# Swapping side chains on a nanobody against a DUF6514 protein

The target, a DUF6514 family protein from Dysosmobacter or one domain of it: MEKSLAGIAWCKGNPVHYYLLTEELENELKLYGVSVSYLGETAQTRGLTLSYQGAMRLLDLLRRGTVTPVTACDVVMDWLLDQD

The starting nanobody: QVQLVESGGGLVQAGGSLRLSCAASGRSISRYSMGWFRQAQGKEREFVATINKYGDSTYYTNSVKGRFTISRDDATNTVYLQMNSLKPEDTAIYYCAASRLGFLNDGRDPGIYQYWGQGTQVTVSS

Predicted complex (target, then binder):
Amino acid sequence: MEKSLAGIAWCKGNPVHYYLLTEELENELKLYGVSVSYLGETAQTRGLTLSYQGAMRLLDLLRRGTVTPVTACDVVMDWLLDQD
Amino acid sequence: QVQLVESGGGLVQAGGSLRLSCAASGRSISRYSMGWFRQAQGKEREFVATINKYGDSTYYTNSVKGRFTISRDDATNTVYLQMNSLKPEDTAIYYCAASRLGFLNDGRDPGIYQYWGQGTQVTVSS
Repeated sequence: MEKSLAGIAWCKGNPVHYYLLTEELENELKLYGVSVSYLGETAQTRGLTLSYQGAMRLLDLLRRGTVTPVTACDVVMDWLLDQD
Repeated sequence: QVQLVESGGGLVQAGGSLRLSCAASGRSISRYSMGWFRQAQGKEREFVATINKYGDSTYYTNSVKGRFTISRDDATNTVYLQMNSLKPEDTAIYYCAASRLGFLNDGRDPGIYQYWGQGTQVTVSS
């Protein structure tokens, strides 16, 4: 599993790091997730989507809203359930 | 889809009060962060207030702190903006917005909101 930095935001003067998680599956498929780190805490959701663009769009929203680990899993789950 | 319709705007004298309502339909807002933005003639749309899905965290732009209060009533699918001690500088079209991100530590960026109302005019006369 690869973890690549996708963005940084600042919360109360400290950095929040947003990572793309990439898992390679058989037959050249890649499965993407997200990880959020802040003040030594990490929250992640692996295997979220097969869509690179979808994962990067979610990471951009998490960064712009300065989402931190405490609520990250809840935010990601609500976002998934609210798909149209 | 979520549809947002603002109401409660109007003409009021300086020092007066108004309460804006934002009625949501199509889907419950219980998972959304909700915000109010405003746009004065000739200016960029600016952030006013935001409230998370839990209702326990709110943010305000500095010019309205202590005068405006954002609230939500998920049972009626409605968001409010209570505006007290109104000033001529508060004159603007006020827009309700909803973000699919239910908790925001920074709600000021319009780009994190996916649903917008058409706005309601507030005019404060001296």

The target's site has an acidic stretch (Asp74, Asp78, Asp82, Asp84), a hydrophobic patch (Leu61, Val75, Trp79), and a helix running into a loop (Arg64, Gly65, Thr66). Numbering is sequential along each chain and follows no antibody scheme. All structures and binding outcomes here are computed predictions, not measurements.

## Candidate 1

Do L101I, N105S and Y115D, all in CDR3, make the nanobody a better binder?

Prediction: No, a far worse one. In the starting design, binder Leu101 rests against target Leu61 and Val75, binder Asn105 hydrogen-bonds to the target backbone at Gly65 and Thr66, and binder Tyr115 grazes target Asp84. The variant cannot be placed reliably on the target, and no single swap can be blamed.

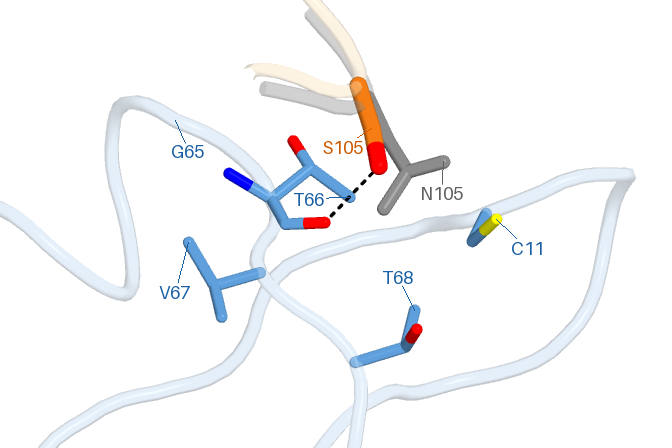
N105S near target Cys11 and Gly65 to Thr68, with the old side chain gray, the new one orange and target residues blue. Throughout, dashed lines are the polar contacts of just the one model drawn; the text goes by what most predictions agree on, which may be fewer bonds.

## Candidate 2

Relative to the starting design, does the I112V variant bind more tightly or more loosely?

Prediction: More tightly. In CDR3, Ile112 lies against target Arg64 and Gly65. Valine, one carbon smaller, keeps only the Arg64 contact, so the contacts do not explain the gain. I112V is carried forward.

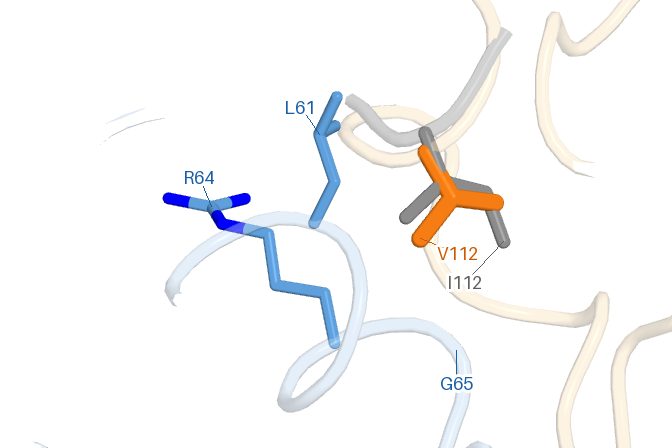
I112V beside target Leu61, Arg64 and Gly65.

## Candidate 3

Does Y32R, in CDR1, favor or disfavor binding?

Prediction: It strongly disfavors binding. Binder Tyr32 leans on target Asp82 and hydrogen-bonds to it. Arginine might seem a natural partner for that carboxylate, yet no dependable bound arrangement emerges. An opposite charge is apparently not enough in this setting.

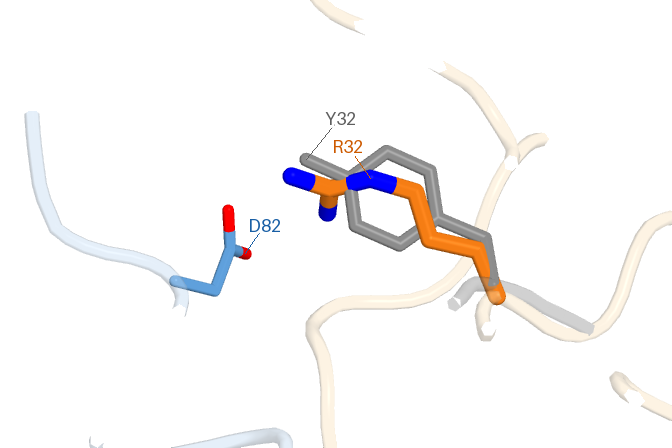
Y32R near target Asp82, with the variant laid onto the earlier design's pose.

## Candidate 4

Do Y32R, L104M and Y115R together leave binding unchanged?

Prediction: No, binding goes up. Binder Arg32 forms salt bridges with target Asp82 and Asp84. In CDR3, Arg115 presses against target Asp84 and pairs with its charge, where tyrosine hardly reached, and Met104 settles on target Gly65, which leucine only brushed. Binder Arg31, Lys53 and Asn105 gain packing, while binder Arg100 loses its salt bridge to target Asp82.

Since Y32R alone does badly, its effect seems to depend on its companions, perhaps because Arg32 and Arg115 hold the target's acidic tail together. All three swaps are carried forward.

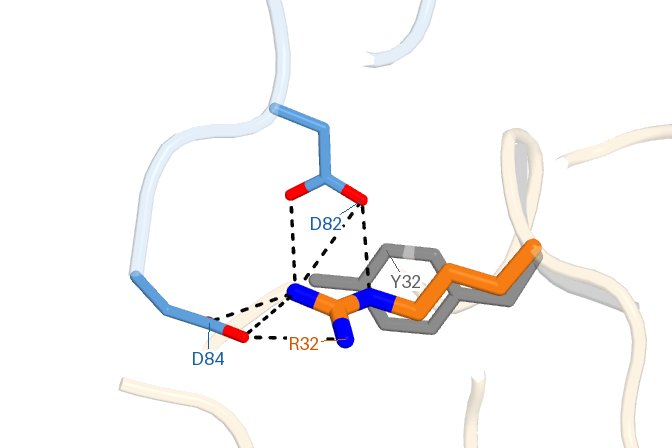
Y32R with target Asp82 and Asp84.

## Candidate 5

With R27Y, K53N and N105Y, would the nanobody hold the target more firmly?

Prediction: No, much less firmly. In the best design so far, Arg27 of CDR1 forms a salt bridge with target Asp82, and Lys53 of CDR2 does so with target Asp74 and Asp78. The swaps remove both positive charges and put a bulky ring where binder Asn105 fits against target Cys11 and Thr66. Any of these changes could explain why the variant finds no convincing fit.

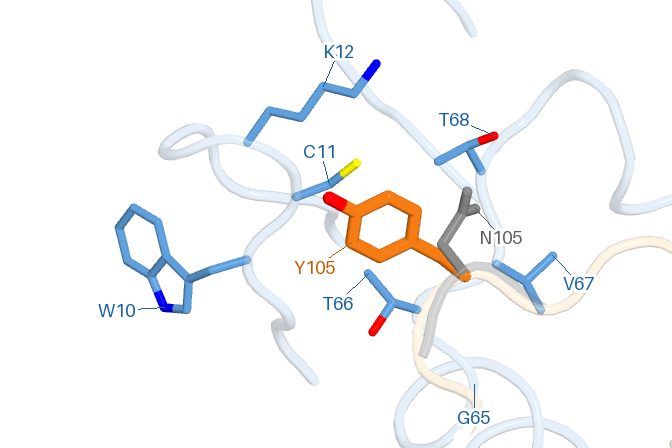
N105Y among target Trp10 to Lys12 and Gly65 to Thr68.

## Candidate 6

Does L101Y make the nanobody a better binder?

Prediction: No, a far worse one. Binder Leu101 meets target Leu61 and Val75, a match of nonpolar side chains. With tyrosine, the placement of the nanobody becomes uncertain. A longer, rigid side chain with a polar tip probably suits this patch poorly.

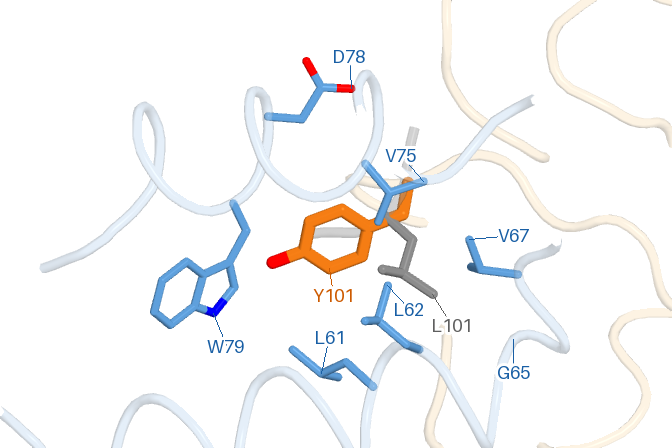
L101Y amid target residues including Leu61, Val75 and Trp79.

## Candidate 7

Relative to the best design so far, is the F103H variant a tighter or a looser binder?

Prediction: Tighter. In CDR3, Phe103 sits against target Thr71 and Val75. Histidine preserves that packing and adds a hydrogen bond to target Asp74. A polar ring plausibly suits this border between hydrophobic and acidic surface. F103H is carried forward.

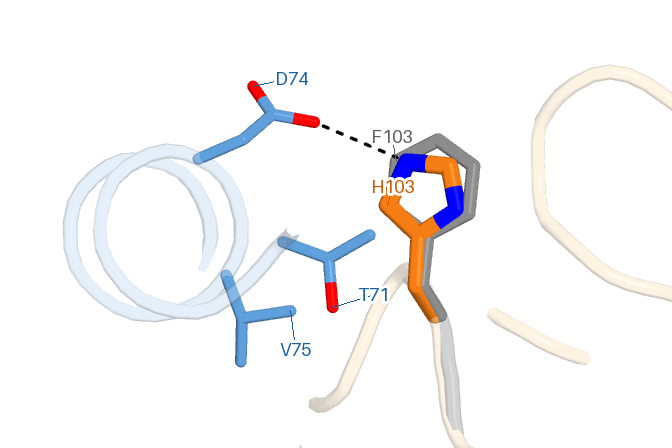
F103H beside target Thr71, Asp74 and Val75.

## Candidate 8

Does Q114N, in CDR3, leave binding unchanged?

Prediction: Yes, essentially unchanged. Binder Gln114 touches target Leu61, whereas the shorter asparagine hydrogen-bonds to the backbone of target Asp84. The CDR1 arginines also gain packing on target Asp84 while giving up some contact with target Asp82 and Gln83. These trades appear to cancel, and Gln114 stays.

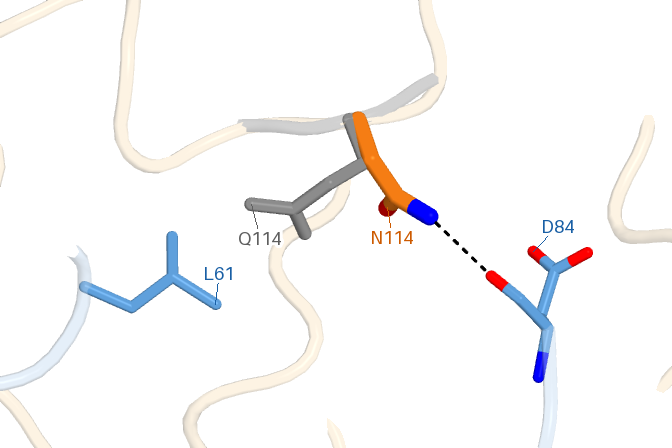
Q114N with target Leu61 and Asp84.

## Candidate 9

Do R31F, N105D and G111R together favor or disfavor binding?

Prediction: They strongly disfavor it. Phenylalanine cannot replace the salt bridge from binder Arg31 to target Asp78. Aspartate brings a negative charge to where binder Asn105 meets the target backbone, and arginine adds bulk where binder Gly111 skims target Leu61 and Arg64. Each is a possible cause, but the modelled complex is too uncertain to separate them.

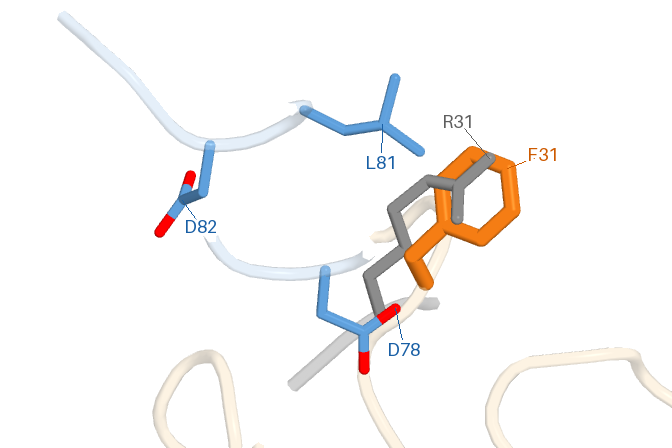
R31F near target Asp78, Leu81 and Asp82.

## Candidate 10

With R115Y, which restores the starting residue, would the nanobody hold on more firmly?

Prediction: No, far less firmly. Binder Arg115 lies along target Asp84 in a salt bridge that neutral tyrosine cannot make, and the variant has no reliable docking position. As in candidate 3, pairing Arg32 with Tyr115 in the binder fares badly, which suggests that Arg32 needs Arg115.

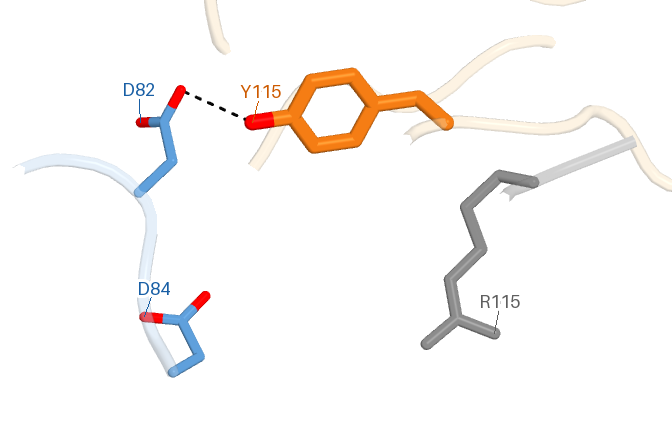
R115Y near target Asp82 and Asp84.

## Candidate 11

Does R32Y, another return to a starting residue, make a better binder?

Prediction: No, a worse one. Binder Tyr32 regains its packing and hydrogen bond with target Asp82, and binder Arg100 recovers its salt bridge there. This apparently does not repay the loss of the bridges from Arg32 to target Asp82 and Asp84, along with some packing by binder Arg31 and Lys53. In this design, which has Arg115, arginine is preferred at position 32.

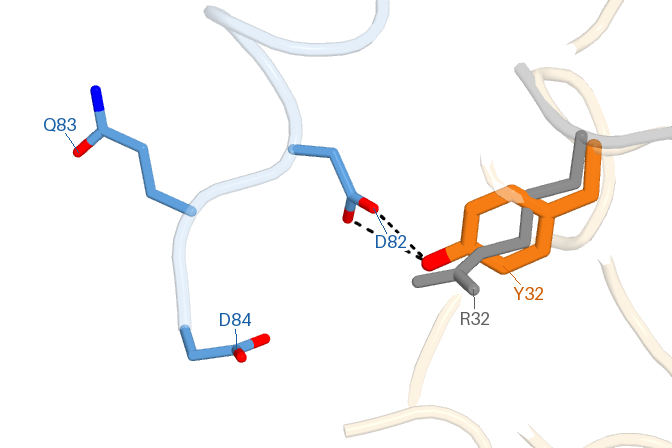
R32Y beside target Asp82, Gln83 and Asp84.

## Candidate 12

Is the L101M variant a tighter or a looser binder than the best design so far?

Prediction: Much looser. Binder Leu101 nestles against target Leu61 and Val75, but methionine only grazes Val75. Both side chains are hydrophobic, so this result and that for tyrosine suggest that the patch selects for leucine's branched shape.

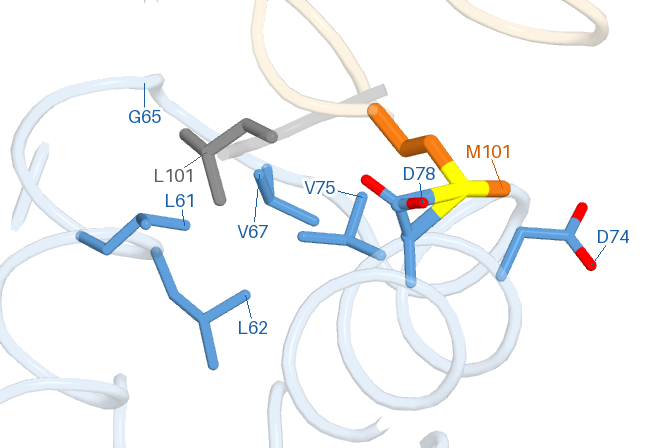
L101M amid target residues including Leu61, Leu62 and Val75.

## Candidate 13

Does R31W, in CDR1, favor or disfavor binding?

Prediction: It disfavors binding. Binder Arg31 stretches across target Asp78, Leu81 and Asp82, forming a salt bridge with Asp78. Tryptophan keeps only the packing against Asp78, and binder Lys53 loses its own packing there. A large neutral ring seems a poor substitute for arginine's reach and charge.

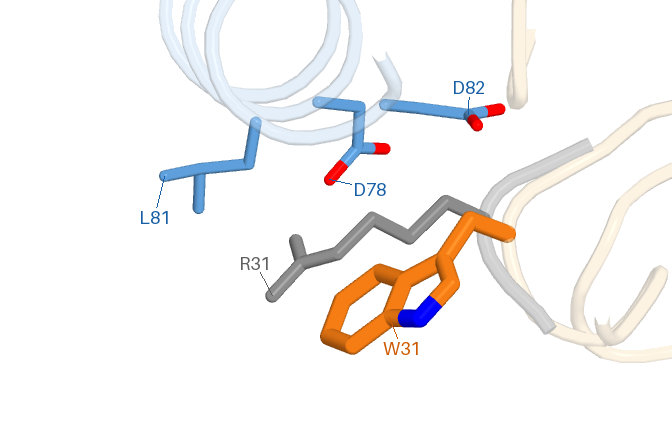
R31W beside target Asp78, Leu81 and Asp82.

## Candidate 14

Do R100K, G102D and D106H, all in CDR3, leave binding unchanged?

Prediction: No, binding drops sharply. Binder Arg100 hydrogen-bonds to the backbone of target Trp79 and Asp82, binder Gly102 lies just within reach of target Asp78, and binder Asp106 bonds backbone to backbone with target Gly65. The variant yields no trustworthy complex. Repulsion between the new Asp102 and target Asp78 is plausible, but the swaps cannot be judged separately here.

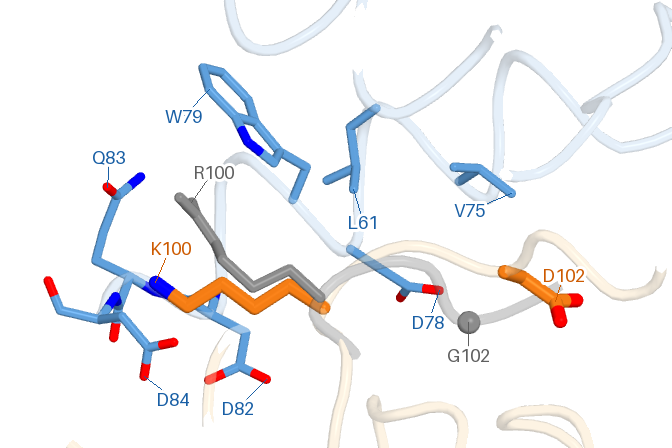
R100K and G102D near target Asp78, Trp79 and Asp82, with the variant laid onto the earlier design's pose.

## Candidate 15

With H103T, would the nanobody hold the target more firmly?

Prediction: No, about as firmly as before. Threonine gives up the hydrogen bond from binder His103 to target Asp74 and makes only glancing contact with target Val67, Thr71 and Val75. The contacts do not explain why this costs so little. It does cast doubt on that bond as the reason for the gain in candidate 7: being smaller or more polar than phenylalanine may matter more. His103 stays.

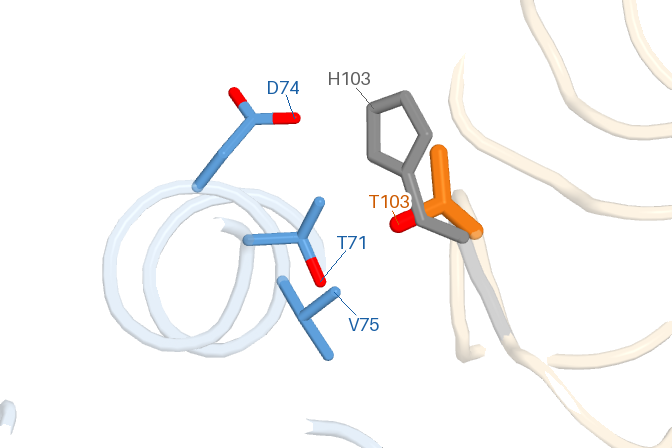
H103T near target Thr71, Asp74 and Val75.

## Candidate 16

Does R100K on its own make a better binder?

Prediction: No, a far worse one. Binder Arg100 rests on target Trp79 and Asp84 and hydrogen-bonds to the target backbone, while lysine holds no consistent contact. Binder Arg32 and Arg115 also lose their salt bridges to target Asp84, and binder Arg27 its hydrogen bond to target Gln83. Since the charge is the same, arginine's flat guanidinium group, with its several hydrogen-bond donors, probably organizes the target's tail.

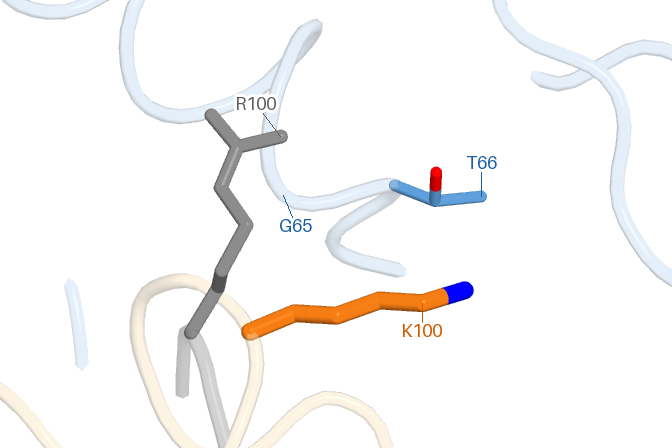
R100K with target Gly65 and Thr66, the old binder laid onto the new pose.

## The best design and what the target wants

The best design overall is candidate 7, which carries Y32R, F103H, L104M, I112V and Y115R. It is predicted to bind far better than the start, with a confidently modelled interface.

Its sequence: QVQLVESGGGLVQAGGSLRLSCAASGRSISRRSMGWFRQAQGKEREFVATINKYGDSTYYTNSVKGRFTISRDDATNTVYLQMNSLKPEDTAIYYCAASRLGHMNDGRDPGVYQRWGQGTQVTVSS

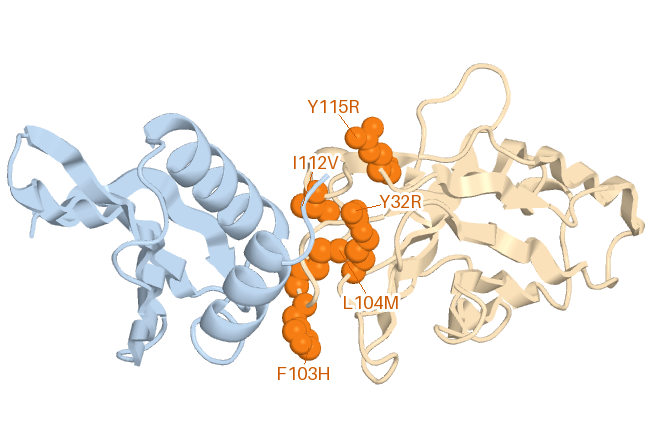
The whole final complex, with the target pale blue, the binder pale orange and side chains that differ from the start as orange spheres.

The predictions favor positive side chains facing the target's acidic stretch, supplied by binder Arg27, Arg31, Arg32, Lys53, Arg100 and Arg115. Single swaps support the arginines at 31, 32, 100 and 115, with Arg32 helping only in designs that also have Arg115. Arg27 and Lys53 are changed only as part of a group, so their roles are less certain.

On the hydrophobic patch, the predictions favor leucine at binder position 101, with a smaller polar residue such as histidine or threonine at 103. Around target Arg64 to Thr66, valine is preferred to isoleucine at binder position 112. Binder Met104, Asn105, Asp106 and Asp109 also make contacts there, though none is tested alone.

The binder changes to avoid, as modelled, are lysine at 100, methionine or tyrosine at 101, tryptophan at 31, and Arg32 paired with Tyr115. At positions 100 and 101, keeping the charge or the hydrophobicity appears insufficient unless the shape is kept too.